The target is a DUF3887 domain-containing protein from Flavobacterium.

Target sequence: MKKVLLLWFLLVGFNMAFAQNQMQKNAIENFTIQYNNNDFDKIYESFSPKMQSAYSKKYYFSFFATVKKSRGSLLSVQLVDYSEKAQKSRAQYTGHFEYGSAIIRITMNAQNQIIGIYIKKENLL

Starting nanobody, numbered sequentially along the chain: QVQLVESGGGLVQAGGSLRLSCAASGFAVRSANSAWYRQAPGKEREWVAAISKGSGITKYADSVKGRFTISRDNAKNTVYLQMNSLKPEDTAVYYCYVILTDIYWGQGTQVTVSA

Folding the sequences together gives this model.
Amino acid sequence: MKKVLLLWFLLVGFNMAFAQNQMQKNAIENFTIQYNNNDFDKIYESFSPKMQSAYSKKYYFSFFATVKKSRGSLLSVQLVDYSEKAQKSRAQYTGHFEYGSAIIRITMNAQNQIIGIYIKKENLL
Amino acid sequence: QVQLVESGGGLVQAGGSLRLSCAASGFAVRSANSAWYRQAPGKEREWVAAISKGSGITKYADSVKGRFTISRDNAKNTVYLQMNSLKPEDTAVYYCYVILTDIYWGQGTQVTVSA
Repeated sequence: MKKVLLLWFLLVGFNMAFAQNQMQKNAIENFTIQYNNNDFDKIYESFSPKMQSAYSKKYYFSFFATVKKSRGSLLSVQLVDYSEKAQKSRAQYTGHFEYGSAIIRITMNAQNQIIGIYIKKENLL
Repeated sequence: QVQLVESGGGLVQAGGSLRLSCAASGFAVRSANSAWYRQAPGKEREWVAAISKGSGITKYADSVKGRFTISRDNAKNTVYLQMNSLKPEDTAVYYCYVILTDIYWGQGTQVTVSA
């Protein structure tokens, strides 16, 4: 990690860009696959222990199943906002689903765990 | 084994047209959610268009609506992007994208639109 961070700083020093980090890129790709395949166990396994304890596993599965029933498959995402603060990252997307668009926001800690996930219909309001 | 091979890129003057092809093997294109993304130099890869498996529901980025059309030909196992009224801002490498049990990317095809 420190060696990778040092190399990253040396390479980025000439091309300062607020690019989405690789953990967040992996997270949205994994979510897309897992959501589309109804693999909600895998989504749940990516949560921090604190997030897992906030609601039952059944609650999270019902939430994703409800989104899947109303929105269909997630066809693509477009990053619309990204930030890092205090060892946490937040990526917000427009998610293009079969049956409309929704905001998808994923917050992650430094341990490659999801600590927040938010899916909100933007077209209906 | 899943493979995606893009073709149809090239150099074209503004206002011109190109059709990109994504020839697929190892799966049936009707059974996959497919999309096109593009990446201009120094920019993040951005979404362009998508087509859903089965029903073929299409979606487009605002920057290409009315100019680009995504489609597929199940008999040729190919996804297309018809690009009309091309602008210099459309210059990018275009990537085929497929969602199955995993996400698959093609190697990309260059589109260059000269003023």

The contacts and effects on binding described here are presumably sensible estimates from computed structures, and none has been measured.

What does N33L do to the starting design, which serves as the reference until a candidate improves on it? The binder's N33, in CDR1, rests against L75 on a strand of the target.

Result: The change is predicted to diminish binding, and the reference stays. The candidate cannot be placed reliably on the target. Pairing leucine with leucine sounds attractive, but the site may depend on asparagine's smaller size or polar tip.

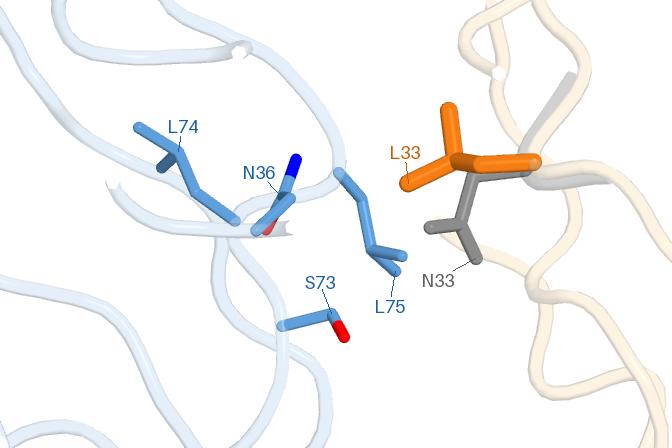
N33L beside target N36, S73, L74 and L75, with the old side chain in gray, the new one in orange and the target's residues in blue. Only one of the repeated predictions is pictured each time, with dashes for its possible hydrogen bonds; the description keeps to bonds found in a majority of the models.

How does K59L fare? In CDR2, the binder's K59 only grazes the target's L75, F97, E98 and G100.

Result: Predicted binding is essentially unchanged, so the change is not kept. The new leucine settles against target L75 and H96. Its nonpolar contact may make up for whatever the lysine supplied, which suggests that a positive charge is not essential here.

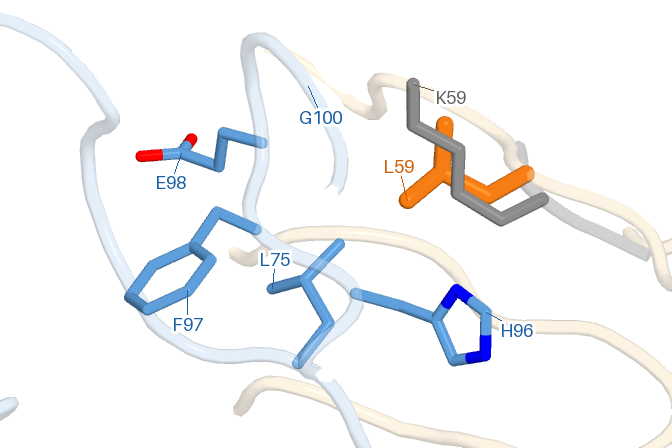
K59L with target L75, H96, F97, E98 and G100.

What happens with S52Y? The binder's S52 is a small CDR2 residue lying against target L75 and E98.

Result: Tyrosine is predicted to diminish binding sharply, and serine stays. No dependable binding arrangement emerges. A likely reason is that the space beside these target residues accommodates a serine but cannot take an aromatic ring without pushing the partners apart.

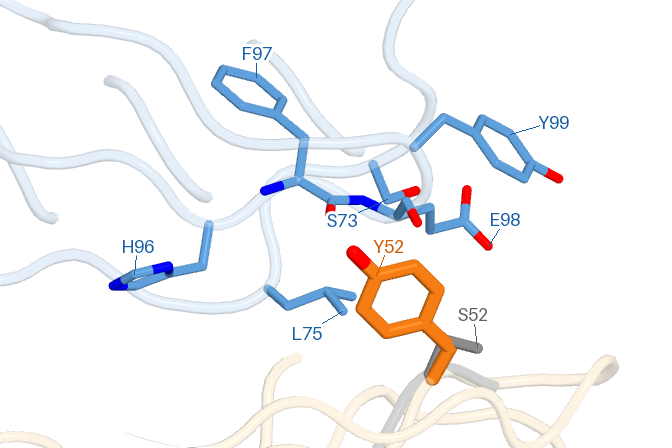
S52Y, laid onto the earlier design's pose, with target S73, L75, H96, F97, E98 and Y99.

Does L100I make a difference? The binder's L100, in CDR3, has only a glancing contact with target N37.

Result: The prediction is about level with the reference, which is retained. Isoleucine brushes N37 just as lightly. Moving the branch point of a nonpolar side chain probably matters little so far out on the edge of the interface.

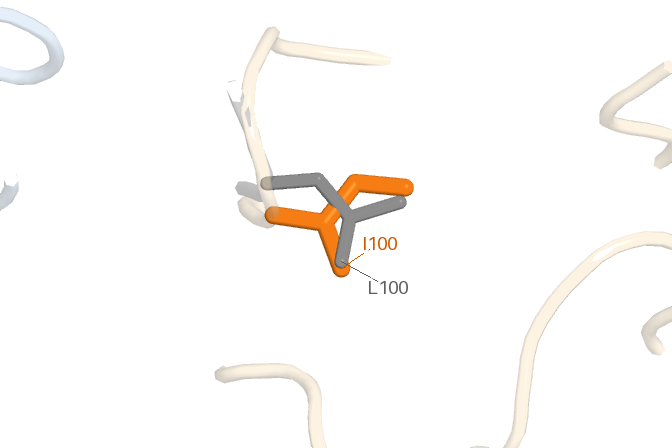
L100I, with no target residue close enough to be drawn.

What about I99D? The binder's I99, also in CDR3, makes a nonpolar contact with target L75.

Result: This candidate is predicted to diminish binding greatly and is set aside. Its position on the target becomes uncertain. Aspartate is short and charged, so it probably gives up the contact with L75 while paying to shed water, without reaching partners that could compensate.

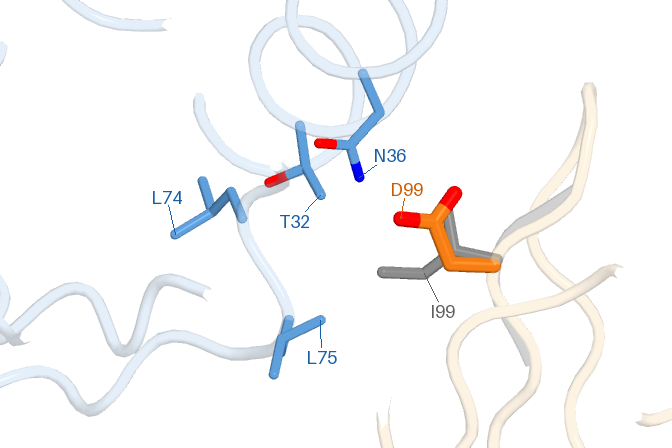
I99D, laid onto the earlier design's pose, with target T32, N36, L74 and L75.

What follows from I103D? The binder's I103, in CDR3, leans on E29 and I33 in a helix of the target.

Result: Here the change is predicted to diminish binding by a wide margin, so isoleucine remains. The modelled complex is no longer trustworthy. Aspartate would remove a nonpolar partner for target I33 and bring a negative charge close to target E29, and either could account for the loss.

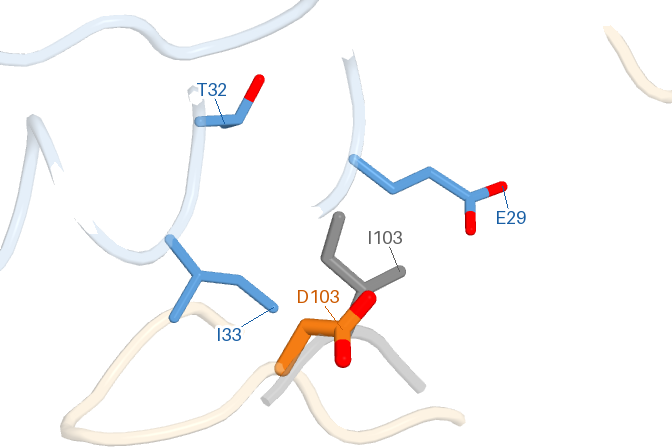
I103D with target E29, T32 and I33.

How does the design respond to S34M? The binder's S34, in CDR1, has no consistent contact with the target.

Result: Binding is predicted to stay much the same, and the change is dropped. Methionine finds no lasting contact either. The side chain probably points away from the interface, where extra length has nothing on the target to reach.

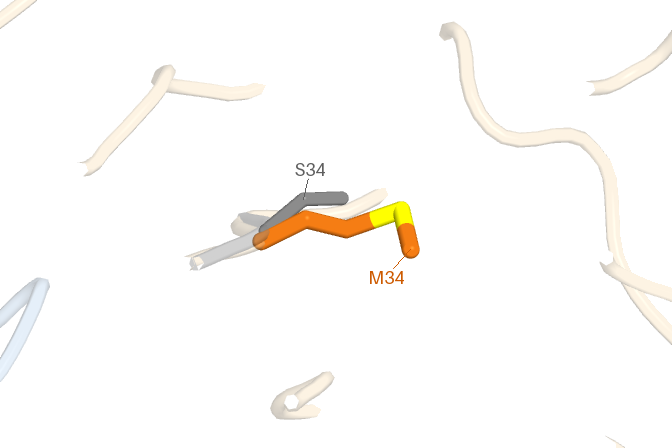
S34M, with no target residue near enough to show.

What does S52F do? It replaces the same CDR2 serine of the binder that sits against target L75 and E98.

Result: Phenylalanine is predicted to diminish binding severely, leaving the reference in place. Once more there is no reliable placement on the target. Since rings with and without a hydroxyl fare alike, bulk is the likeliest problem, though both also remove the serine's own hydroxyl.

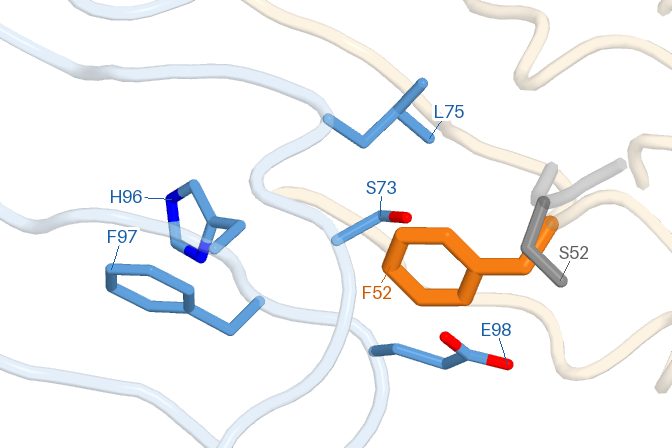
S52F with target S73, L75, H96, F97 and E98.

What is the effect of I57E? The binder's I57, in CDR2, lies against the target's E98 and Y99.

Result: The change is predicted to diminish binding markedly and is not adopted. The candidate has no well-defined way of sitting on the target. Glutamate would face another glutamate, target E98, so repulsion between like charges is a plausible cause, along with the loss of nonpolar surface.

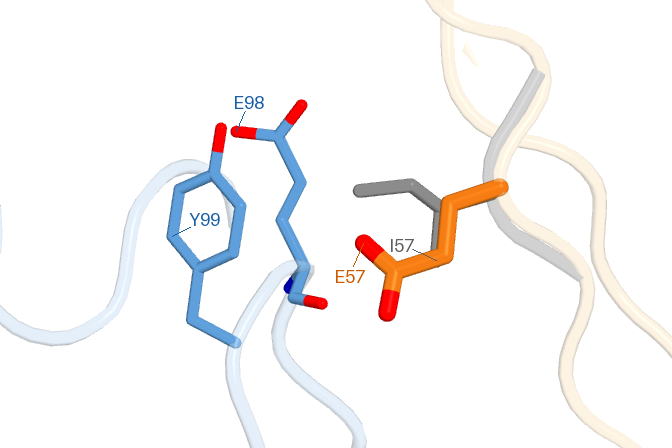
I57E, laid onto the earlier design's pose, with target E98 and Y99.

Where does K59Q lead? The binder's lysine in CDR2 lightly brushes target L75, F97, E98 and G100.

Result: Glutamine is predicted to diminish binding, so lysine is kept. The complex cannot be modelled with any certainty. Losing the charge is unlikely to be the whole explanation, because leucine is tolerated. Lysine and leucine both offer a good deal of hydrocarbon surface, and glutamine offers less.

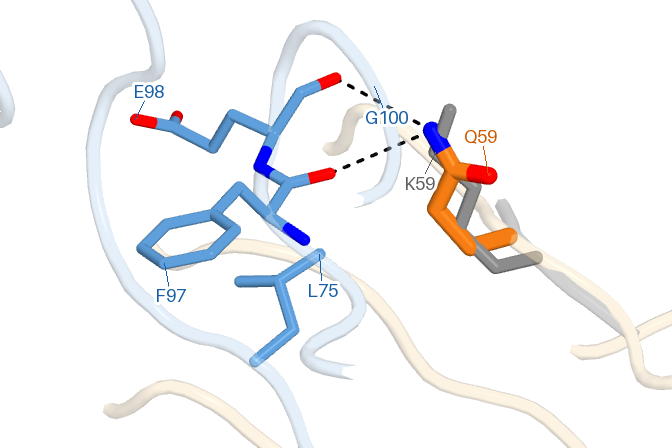
K59Q with target L75, F97, E98 and G100.

And K59N? This changes the same binder lysine, with its faint contacts to target L75, F97, E98 and G100.

Result: Asparagine is predicted to diminish binding steeply, and the reference holds. Again no dependable arrangement appears. The side chain is one carbon shorter than glutamine, so the larger loss fits the idea that this position needs enough nonpolar reach to meet the surface around target L75.

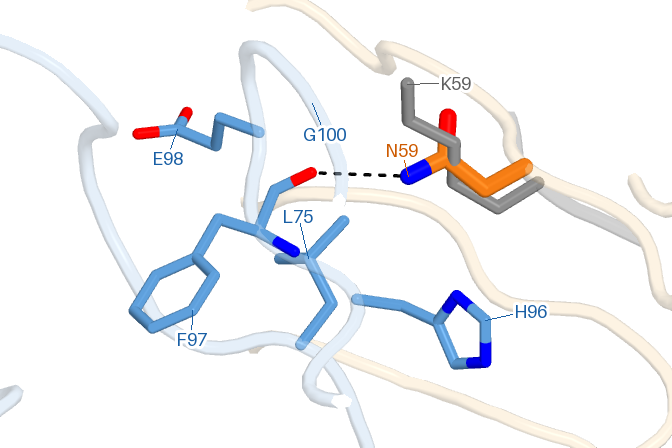
K59N with target L75, H96, F97, E98 and G100.

What comes of I99Q? In the reference, the binder's CDR3 isoleucine sits against target L75.

Result: The change is predicted to boost binding greatly, and this candidate becomes the reference. Glutamine lies against target I33, hydrogen bonds to target N36, and forms hydrogen bonds with the backbone of target L74 and L75. Elsewhere, binder K59 now rests on target E98 and binder W105 hydrogen bonds to target E29, while binder S52 loses its contact with E98.

The site seems to offer polar partners that isoleucine cannot use. Unlike aspartate, glutamine is neutral, can donate as well as accept hydrogen bonds, and is apparently long enough to bridge the target's helix and the start of its strand.

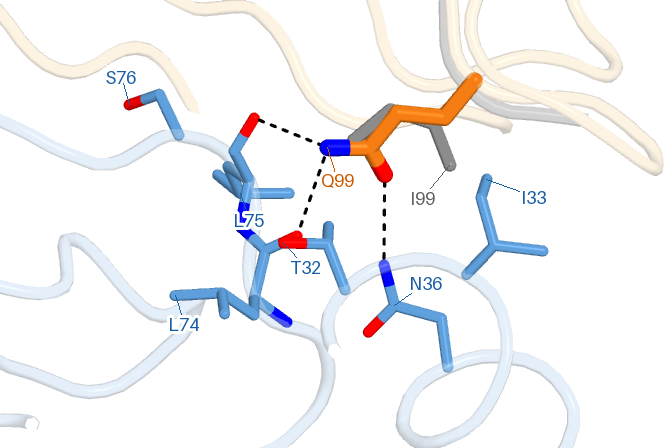
I99Q with target T32, I33, N36, L74, L75 and S76.

How does D102I compare with this reference? The binder's D102, in CDR3, only skims target I33.

Result: Isoleucine is predicted to boost binding, and it joins Q99 in the new reference. Its contact with target I33 is still slight, so the contacts do not explain the gain. Removing a negative charge near a helix that carries nonpolar I33 and acidic E29 may help, or the loop may simply sit better.

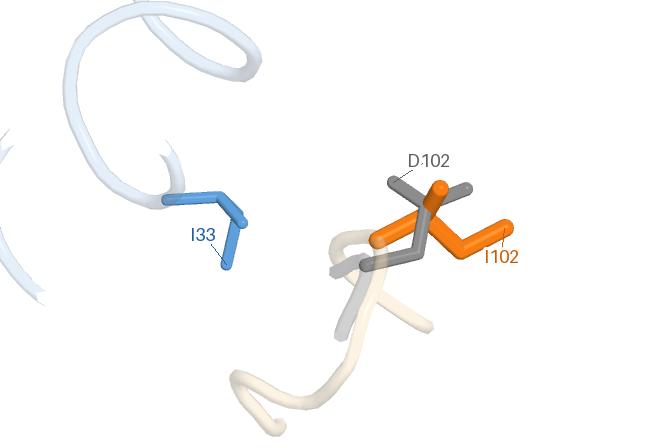
D102I with target I33.

What does T101R bring? The binder's T101, next door in CDR3, is in marginal contact with target I33.

Result: No real shift in binding is predicted, and threonine is retained. Arginine likewise just grazes target I33. Its long, charged side chain probably stays mostly in water, where it neither gains a partner nor gets in the way.

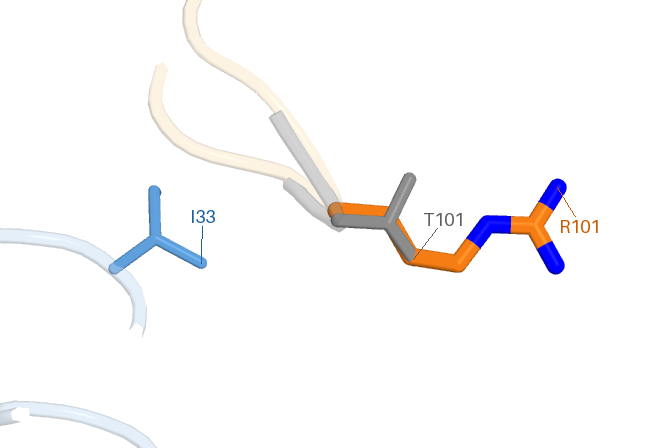
T101R with target I33.

What happens with A50T? The binder's A50, in CDR2, hardly reaches L75 and S76 on the target's strand.

Result: This change is predicted to boost binding and is carried forward with Q99 and I102. Threonine fits against target L75 and hydrogen bonds to target S76. Binder E44 also gains contact with target L79, and binder K59 trades a hydrogen bond to the backbone of target E98 for one to that of F97. Threonine probably suits the spot because it offers a methyl group to the leucine and a hydroxyl to the serine while adding little bulk.

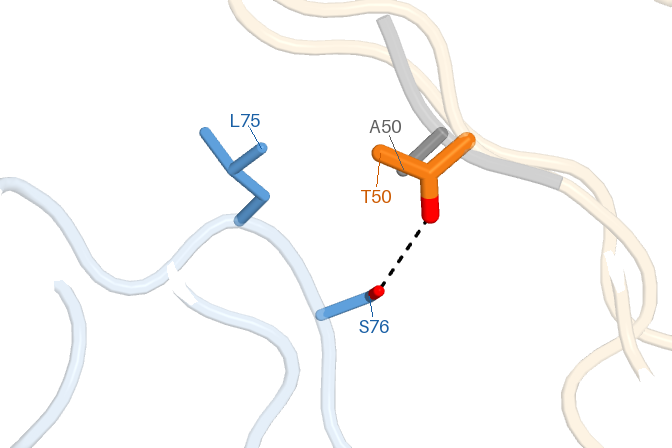
A50T with target L75 and S76.

What is the outcome of T101I? The binder's CDR3 threonine makes only a faint contact with target I33.

Result: The swap is predicted to diminish binding, so the reference is unchanged. Isoleucine touches target I33 no more firmly, and the contacts leave the loss unexplained. Given that arginine is tolerated, this may be an exposed position that prefers a water-friendly side chain.

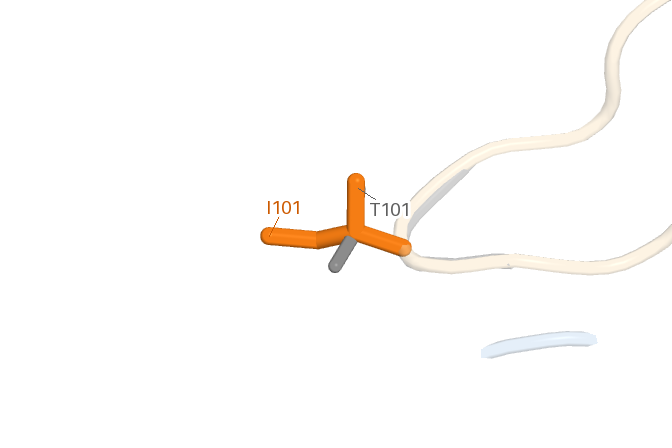
T101I, with no target residue within drawing range.

Does I57L alter anything? In the current reference, the binder's I57 in CDR2 only brushes target E98.

Result: Predicted binding holds roughly steady, and the change is left out. Leucine lies more fully against target E98, without a clear benefit. Together with the glutamate candidate, this suggests that an uncharged, nonpolar side chain matters more here than its exact shape.

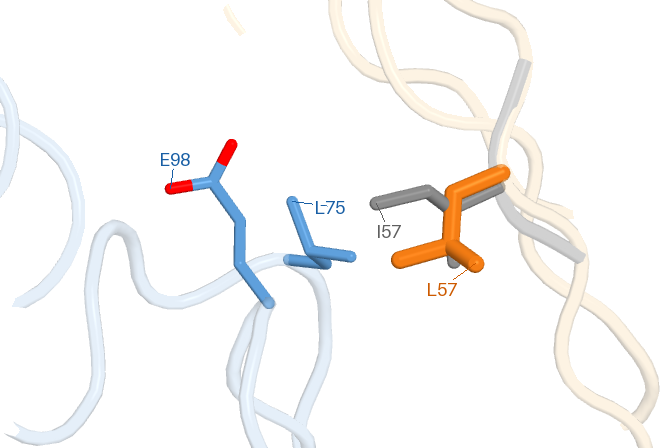
I57L with target L75 and E98.

The best design overall carries A50T, I99Q and D102I. It is predicted to bind far better than the starting nanobody, and its interface is modelled with confidence.

Final sequence: QVQLVESGGGLVQAGGSLRLSCAASGFAVRSANSAWYRQAPGKEREWVATISKGSGITKYADSVKGRFTISRDNAKNTVYLQMNSLKPEDTAVYYCYVQLTIIYWGQGTQVTVSA

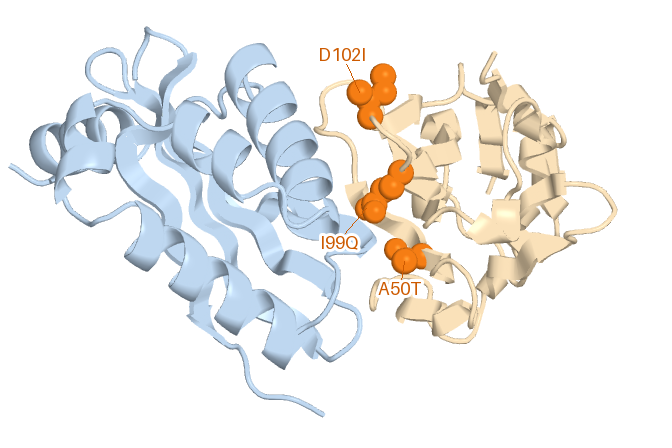
The whole final complex, with the target in pale blue, the binder in pale orange and the side chains that differ from the start as orange spheres.

So what does this target want from a binder? The predictions favor a close fit around target L75, which is met by binder N33, T50, S52 and K59. They favor asparagine over leucine at binder position 33, a small residue at 52, and threonine at 50 to serve both L75 and S76. Position 59 does best with hydrocarbon reach, from lysine or leucine, and 57 accepts isoleucine or leucine.

Along the target's helix, the predictions favor glutamine at binder position 99, the largest gain, with hydrogen bonds to target N36 and the backbone of L74 and L75. They also favor isoleucine at 103, against target E29, T32 and I33, and isoleucine over aspartate at 102.

The binder's framework completes the modelled interface, although its contribution is not tested by any change. Y37 hydrogen bonds to the backbone of target V77, W47 engages S76, Q78 and H96, E44 meets Q20 and L79, and W105 hydrogen bonds to E29.

On the binder, the predictions weigh against aromatic rings at 52, acidic residues at 57, 99 and 103, amides at 59, and isoleucine at 101. The changes tried at 34 and 100, which have little or no contact with the target, offer no predicted advantage.